Student: The target is a DUF3240 domain-containing protein, possibly just one domain of it.

Target sequence: MIIITKIKFNVTLGLENSNWDLFCIEKELELDFIPDIEDIIEDNGLHFKIESRKFNILERYVTIYLKDYTLINDTVKKDVLKRMEDSGWYYRDPAAYKLLEL

Starting nanobody, numbered sequentially along the chain: EVQLVESGGGLVQAGGSLRLSCAASGFTDNNYNAYWYRQAPGKEREWVAAITSSGNTVYADSVKGRFTISRDNSKNTVYLQMNSLKPEDTAVYYCNVGKKVSYSYWAYYWGQGTQVTVSS

The two are predicted to dock like this:
Amino acid sequence: MIIITKIKFNVTLGLENSNWDLFCIEKELELDFIPDIEDIIEDNGLHFKIESRKFNILERYVTIYLKDYTLINDTVKKDVLKRMEDSGWYYRDPAAYKLLEL
Amino acid sequence: EVQLVESGGGLVQAGGSLRLSCAASGFTDNNYNAYWYRQAPGKEREWVAAITSSGNTVYADSVKGRFTISRDNSKNTVYLQMNSLKPEDTAVYYCNVGKKVSYSYWAYYWGQGTQVTVSS
Repeated sequence: MIIITKIKFNVTLGLENSNWDLFCIEKELELDFIPDIEDIIEDNGLHFKIESRKFNILERYVTIYLKDYTLINDTVKKDVLKRMEDSGWYYRDPAAYKLLEL
Repeated sequence: EVQLVESGGGLVQAGGSLRLSCAASGFTDNNYNAYWYRQAPGKEREWVAAITSSGNTVYADSVKGRFTISRDNSKNTVYLQMNSLKPEDTAVYYCNVGKKVSYSYWAYYWGQGTQVTVSS
């Protein structure tokens, strides 16, 4: 029997050149394994390190909290956000689309 | 303990102005994003305006040019100045705060709301 787990990745994006404004971005998917703390997640050319995990064992889902990701300038911001959007990441706060894109 | 208390709502004629306040208590610093949402009867809650910890602002298209969000960090208070009010602005207005509290965990806090009624 293969166990499929619902996983929610959660990461804080930090804007270095905007006095470190912070935004929360998430992605949900299903895996037949659960990545562990300190593992590296590669998604559409981006790399994230797992910081902690929260399990809901009854519903078989886990929230994986990734280490903060710094956007150091506007060029990096545009590239990273495009890659994340293309790969199914979404902002928990709908205002973030306007703040982060213009 | 964190609390958000809105005030400043009321009845106003179309074309008038109101200023809403959201007093935030229980925060240890000013590192949070603040938002105004509103909900008209029979409609879903909708986002109105946002201000970041550094003071960057953004508005929903329906209020742009009429509403101004601001914050006074010395008072831990967020404001919404509403000018040129229209009957369609009638709603309960809610203050919302998003703050990173540990790891990448985000806590979101809501006030109880303040009624704004705009008569024609």

Tutor: Every structure and outcome here is a computed view of the interface, with nothing measured in a laboratory.

Student: The first trial changes the binder's Asn33 to Leu and Val58 to Leu. What happens?

Tutor: Predicted binding is weaker, so the starting design remains the current lead. Asn33 in CDR1 hydrogen-bonds to the backbone of target Leu22, which a leucine side chain cannot do. Val58 in CDR2 rests against target Lys98 and Leu99. The mutant cannot be placed reliably on the target, so its contacts are unknown, and either mutation could be responsible.

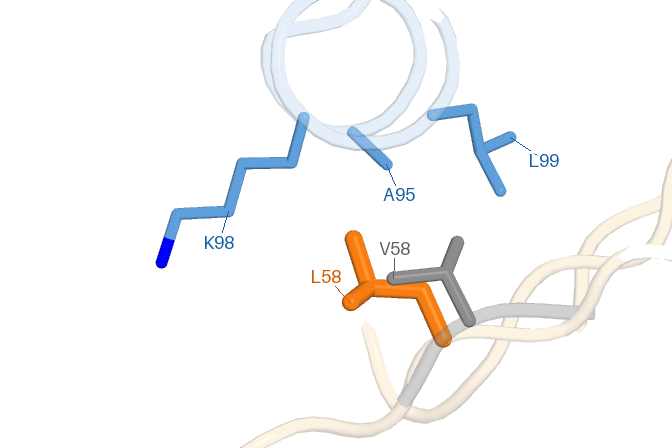
Val58 to Leu near target Ala95, Lys98 and Leu99, with the old side chain gray, the new one orange and target residues blue. Dashes in these pictures mark polar contacts in a single prediction; the description keeps to bonds found in a majority of the models.

Student: What about Lys100 to Arg with Tyr103 to Gly, both in CDR3?

Tutor: The pair is predicted to improve binding and becomes the current lead. Arginine keeps lysine's contact with target Thr12 and its salt bridge to target Asp68. Glycine gives up tyrosine's contacts with target Glu51 and Ser52, while binder Tyr108 now reaches target Asp93. The ring at 103 seems dispensable, though this trial cannot divide the credit.

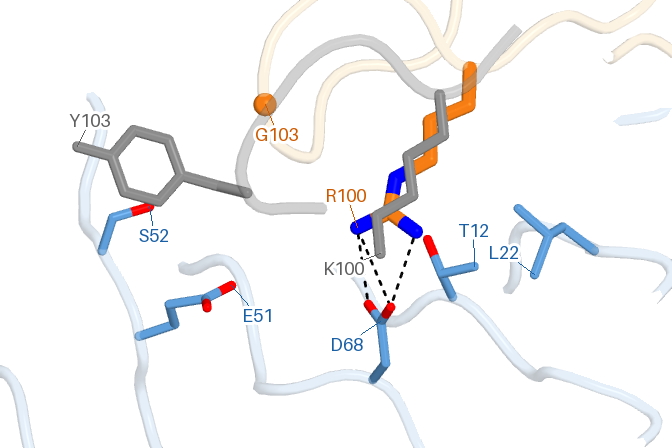
Lys100 to Arg and Tyr103 to Gly, with target Thr12, Glu51, Ser52 and Asp68.

Student: On that background, how do Ser53 to Ala and Tyr105 to Glu fare?

Tutor: This design is expected to be a stronger binder, and both mutations join the current lead. In CDR2, alanine loses serine's hydrogen bond to target Asp21. In CDR3, glutamate still lies against target Tyr65, as tyrosine does, and adds a salt bridge to target Lys54. That charge pairing is a plausible source of the gain, but neither mutation is tested alone.

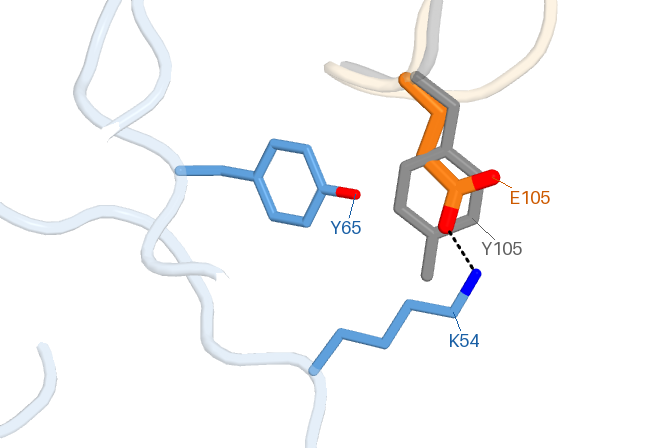
Tyr105 to Glu beside target Lys54 and Tyr65.

Student: And Tyr35 to Lys with Tyr108 to Gln?

Tutor: Predicted binding is much weaker, and both are dropped. Tyr35 in CDR1 hydrogen-bonds to target Asp93 and lies against the target helix carrying Ala95, Ala96 and Leu99. Lysine forms a salt bridge with Asp93 but leaves the helix. In CDR3, glutamine loses Tyr108's contacts with target Arg92 and Asp93. The new charge pair apparently cannot replace those broad aromatic surfaces.

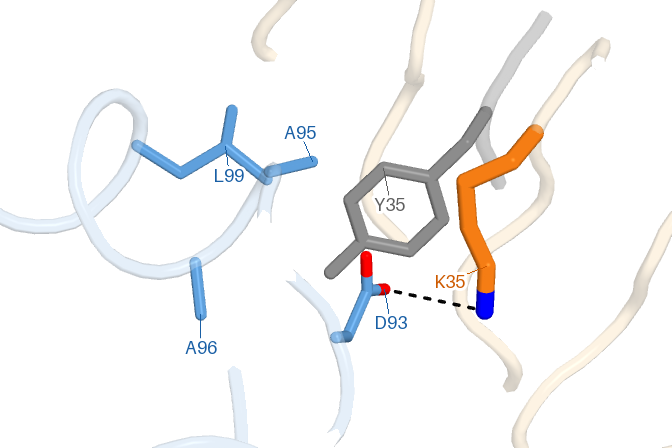
Tyr35 to Lys with target Asp93, Ala95, Ala96 and Leu99.

Student: Suppose we change only Arg100 to Lys, its original residue?

Tutor: The reversal is predicted to impair binding, so arginine stays. Both residues pair with target Asp68, but in the current lead arginine also hydrogen-bonds to target Thr12, and lysine does not. Binder Tyr108 loses target Asp93 too. Arginine's wide guanidinium group probably serves Thr12 and Asp68 together better than a single amino group can.

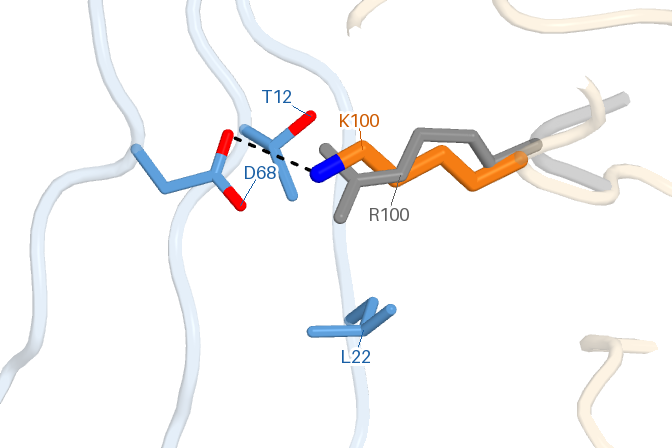
Arg100 to Lys near target Thr12, Leu22 and Asp68.

Student: What comes of Asn31 to Tyr with Tyr35 to Lys?

Tutor: The calculation disfavors them, leaving the current lead unchanged. Asn31 in CDR1 only grazes target Leu22, whereas tyrosine settles against target Trp20. But Lys35 again trades the helix contacts for a salt bridge with target Asp93, which may outweigh anything the new ring offers.

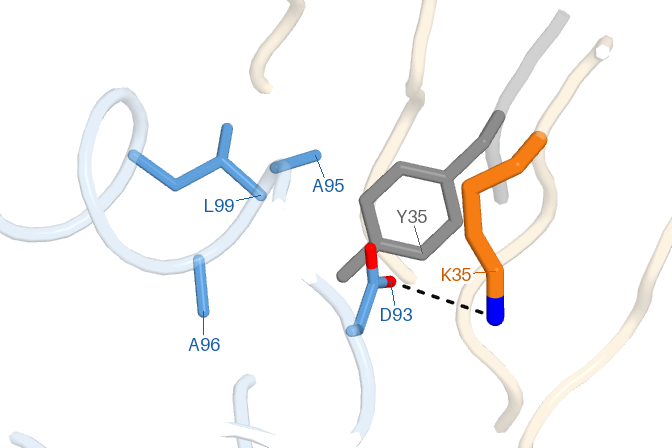
Tyr35 to Lys alongside target Asp93, Ala95, Ala96 and Leu99.

Student: How about Asn31 to Ser with Arg100 to Tyr?

Tutor: That is expected to be a weaker binder and is set aside. Serine loses the faint contact with target Leu22. Tyr100 touches target Thr12 and Leu22 and hydrogen-bonds to target Asp68, but lacks arginine's salt bridge and hydrogen bond to Thr12. Binder Ser104 also exchanges its bond to target Glu51 for bonds to the target backbone. Losing the charge at 100 is a likely cost.

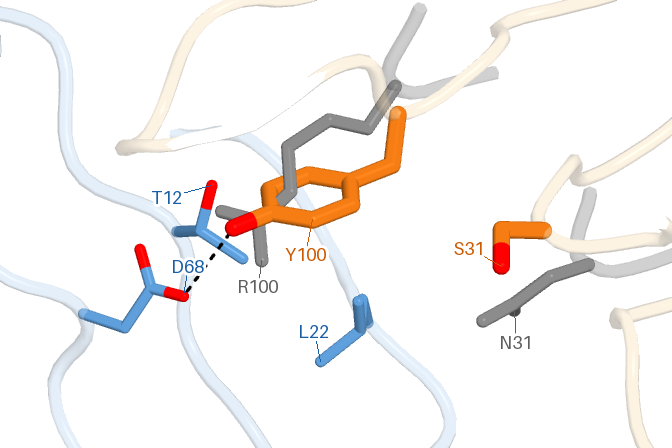
Arg100 to Tyr and Asn31 to Ser, with target Thr12, Leu22 and Asp68.

Student: What does Ile51 to Tyr do in CDR2?

Tutor: It is predicted to be damaging, so isoleucine stays. Ile51 just brushes target Leu99, and tyrosine finds no lasting partner. The effects appear nearby: binder Tyr35 and Ala50 lose Leu99, while binder Trp47, Val58 and Asp61 gain other contacts. The bulky ring may alter how this face sits against the target helix.

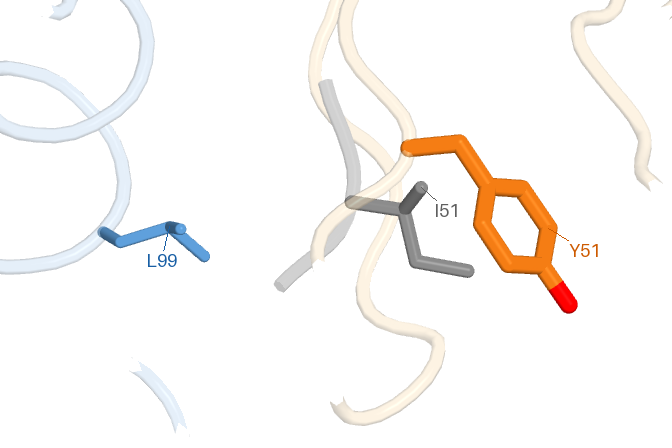
Ile51 to Tyr near target Leu99.

Student: And Trp106 to Thr with Tyr108 to Gln?

Tutor: Predicted binding is weaker, and neither is kept. Trp106 in CDR3 hydrogen-bonds to target Thr12 and covers target Leu22, Phe23 and Cys24, whereas threonine reaches only Cys24. Gln108 retains target Arg92 but loses Asp93. The binder also shifts, with several residues leaving target Leu99. The large indole looks like an anchor, although both mutations may contribute.

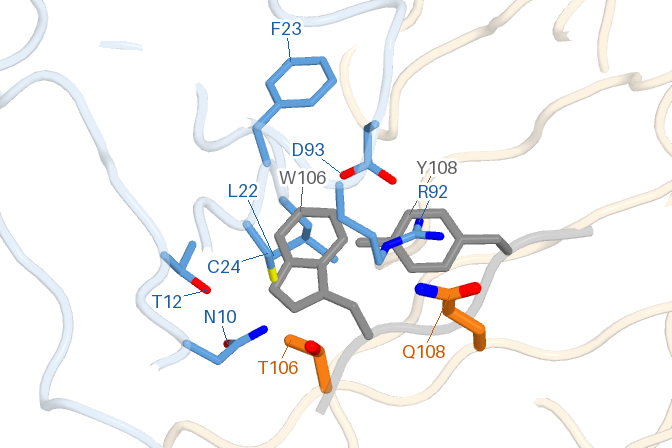
Trp106 to Thr and Tyr108 to Gln, with target Thr12, Leu22, Phe23, Cys24, Arg92 and Asp93.

Student: What follows from Ser54 to Ala with Gly98 to Asp?

Tutor: They are predicted to impair binding and are not carried forward. Ser54 in CDR2 bonds to target Asp21 through both backbone and hydroxyl, and alanine keeps only the backbone bond. In CDR3, Gly98 hardly meets target Asp93, while aspartate forms a salt bridge with target Arg92. The lost hydroxyl may outweigh that bridge, or the loop may need glycine's flexibility.

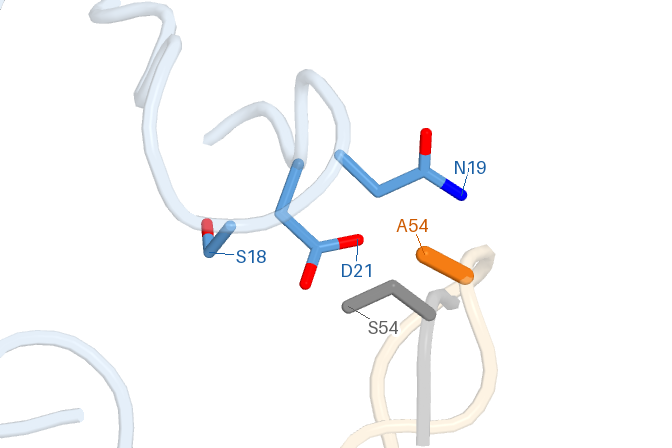
Ser54 to Ala beside target Ser18, Asn19 and Asp21.

Student: How does Asn33 to Tyr with Arg100 to Ala turn out?

Tutor: It is expected to be a far weaker binder, so the current lead stands. The mutations remove asparagine's bond to the backbone of target Leu22 and arginine's links to target Thr12 and Asp68. No trustworthy arrangement of the complex emerges, so I can only suspect that losing these polar anchors together is too much.

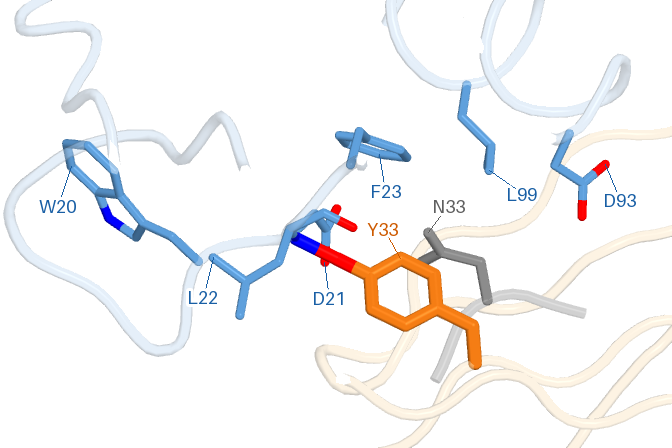
Asn33 to Tyr near target Asp21, Leu22, Phe23 and Leu99.

Student: What about Tyr35 to Lys by itself?

Tutor: Alone, it is disfavored by the calculation, and tyrosine remains. The salt bridge to target Asp93 forms, but contacts with target Ala95, Ala96 and Leu99 vanish, as does binder Ala50's contact with Leu99. The site seems to prefer a ring that covers the helix while its hydroxyl reaches Asp93. The larger drop when Tyr108 to Gln is included suggests that Tyr108 matters too.

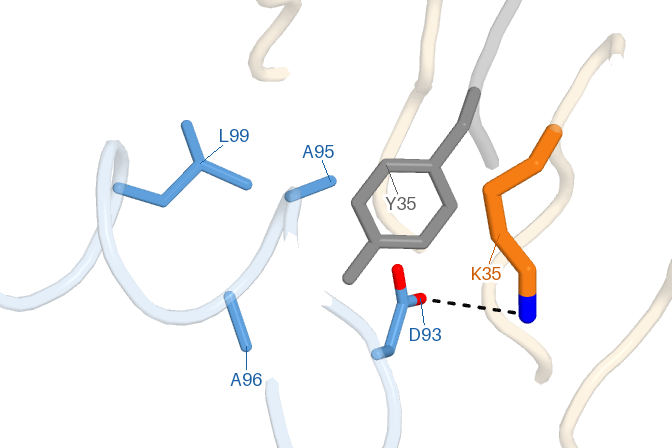
Tyr35 to Lys, shown with target Asp93, Ala95, Ala96 and Leu99.

Student: And Ala53 to Asp with Val58 to Ile?

Tutor: Predicted binding is much weaker, and both are discarded. Isoleucine keeps valine's contacts with target Lys98 and Leu99 and adds Leu102. Aspartate, like alanine, sits at the fringe of target Asp21. The contacts do little to explain so large a drop, but repulsion between the neighboring carboxylates is plausible.

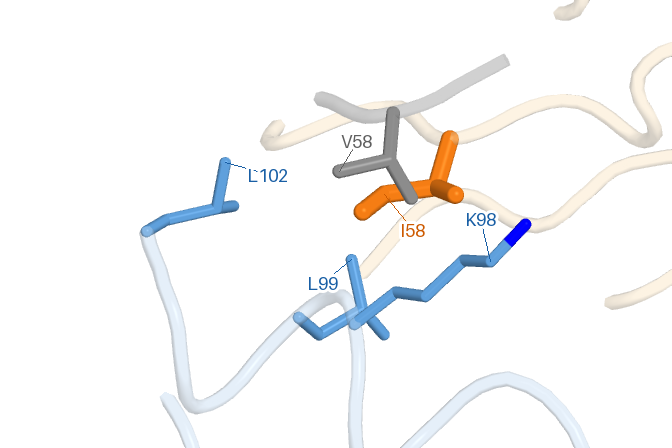
Val58 to Ile with target Lys98, Leu99 and Leu102.

Student: What happens with Thr52 to Ser in CDR2?

Tutor: It is predicted to be advantageous and enters the current lead. Serine keeps the hydrogen bond to target Asp21 and the contact with target Leu99, while pressing less against Asp21. No new contact explains the gain. Perhaps removing the methyl group lets the hydroxyl fit more comfortably in a tight space.

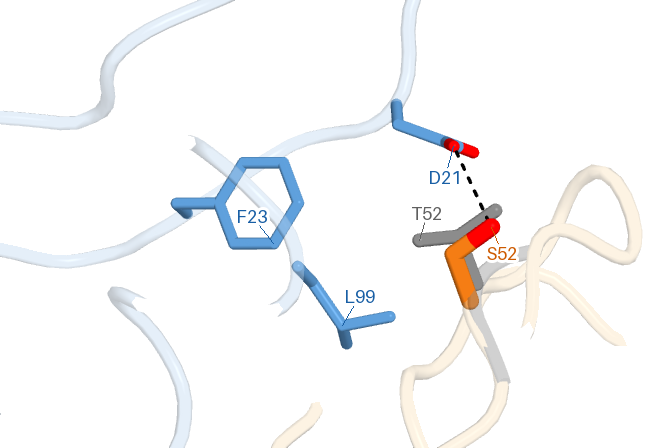
Thr52 to Ser among target Asp21, Phe23 and Leu99.

Student: From there, how do Thr57 to Pro and Val58 to Ile fare?

Tutor: The pair is expected to give a weaker binder and is not adopted. Position 57 only skims target Leu102 either way. Ile58 again reaches Leu102, but binder Asn56 loses it. Proline may strain the CDR2 backbone, or isoleucine may crowd its neighbors, since both designs containing it fall short.

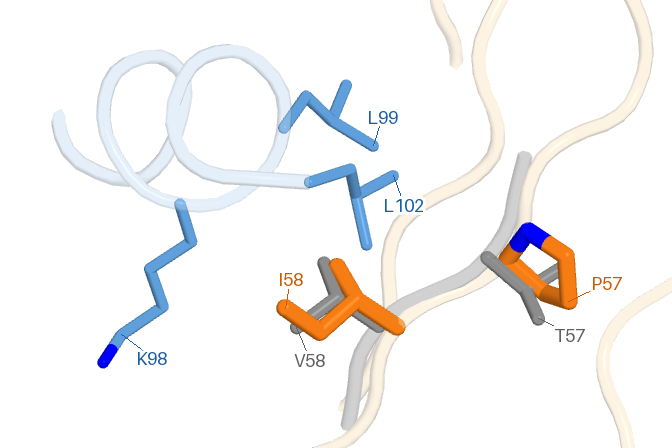
Val58 to Ile and Thr57 to Pro, with target Lys98, Leu99 and Leu102.

Student: And Ser52 to His?

Tutor: That is predicted to be severely damaging, so serine stays. Histidine retains serine's contacts and adds a hydrogen bond to target Asp93 and a contact with target Phe23. Yet the binder shifts, its Tyr35 leaving target Ala95 and Ala96 and its Asn33 leaving target Leu99. With serine favored over threonine and histidine far behind, this site probably has little room.

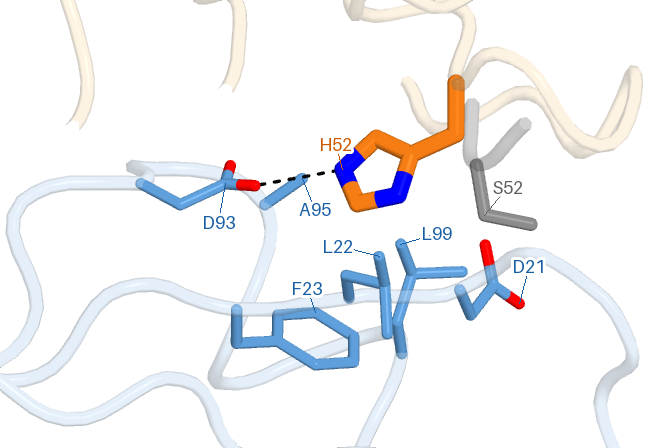
Ser52 to His with target Asp21, Phe23, Asp93 and Leu99.

Student: What about Asn33 to Val with Thr57 to Val?

Tutor: The calculation disfavors this pair, and the current lead holds. Val33 cannot make asparagine's hydrogen bond to the backbone of target Leu22 and only grazes the nearby surface. Position 57 remains peripheral, and binder Tyr35 loses target Ala96 and Leu99. Every replacement of Asn33 fares worse, which suggests its amide matters, though each comes with another mutation.

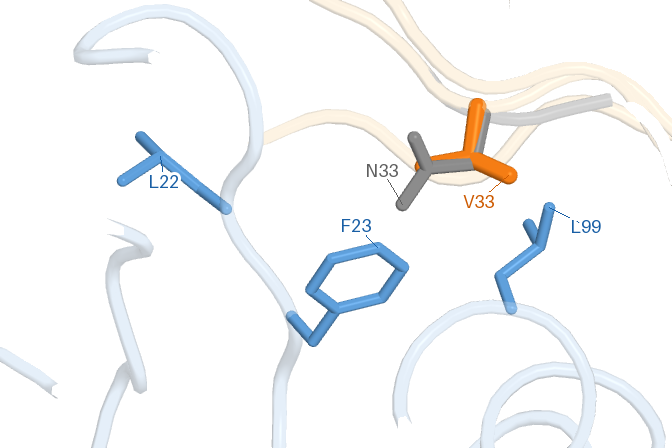
Asn33 to Val near target Leu22, Phe23 and Leu99.

Student: How does Asn56 to Ser do?

Tutor: It is predicted to be tolerated, with binding about the same, so the current lead keeps asparagine. Asn56 in CDR2 leans on target Leu102, while serine only brushes it, and binder Tyr37 gains a hydrogen bond to target Asp93. Either the changes offset each other or the Leu102 contact contributes little.

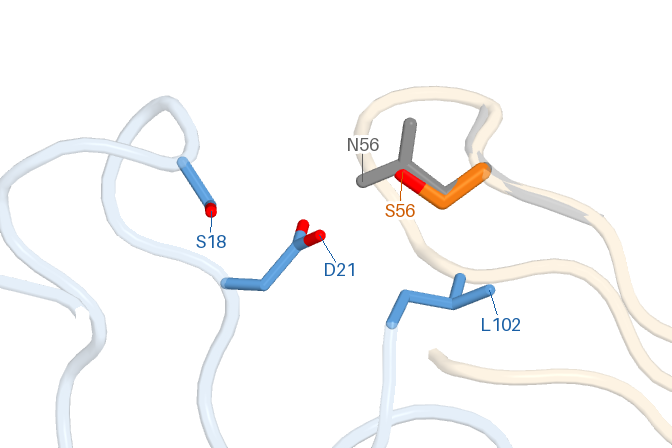
Asn56 to Ser beside target Ser18, Asp21 and Leu102.

Student: Which design comes out best overall?

Tutor: The one carrying Thr52 to Ser, Ser53 to Ala, Lys100 to Arg, Tyr103 to Gly and Tyr105 to Glu. It is expected to be a much stronger binder than the start, though confidence in its modelled interface is only moderate.

Its sequence is: EVQLVESGGGLVQAGGSLRLSCAASGFTDNNYNAYWYRQAPGKEREWVAAISASGNTVYADSVKGRFTISRDNSKNTVYLQMNSLKPEDTAVYYCNVGKRVSGSEWAYYWGQGTQVTVSS

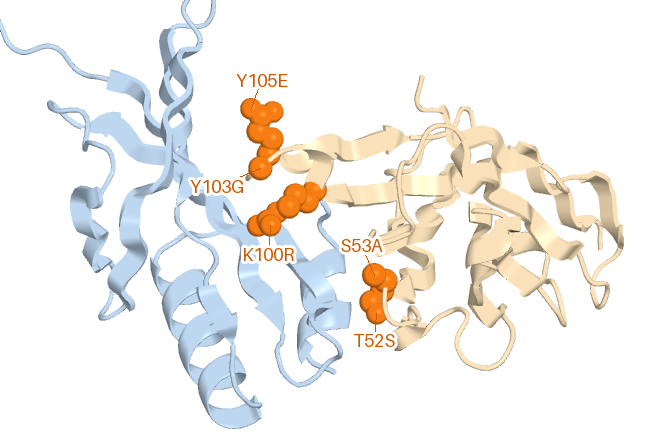
The whole final complex, with the target pale blue, the binder pale orange and side chains that differ from the start as orange spheres.

Student: So what does this target want from a binder?

Tutor: The predictions favor tyrosine at binder position 35 against target Asp93 and the adjoining helix, arginine at 100 between target Thr12 and Asp68, and small serine at 52 beside target Asp21. Single mutations support each of these.

Paired mutations point less firmly to Asn33 for the backbone of target Leu22, Ser54 for target Asp21, Glu105 for target Lys54, Trp106 over target Leu22 to Cys24, and Tyr108 against target Arg92 and Asp93. Binder Trp47, Ala50 and Val58 supply further nonpolar contact with the helix.

The calculations argue against bulky rings at 51 or 52, trading Tyr35 for lysine, and probably placing an acid at 53 near target Asp21. They favor side chains that fit without disturbing the contacts around target Leu99, even over ones that offer an extra hydrogen bond or salt bridge.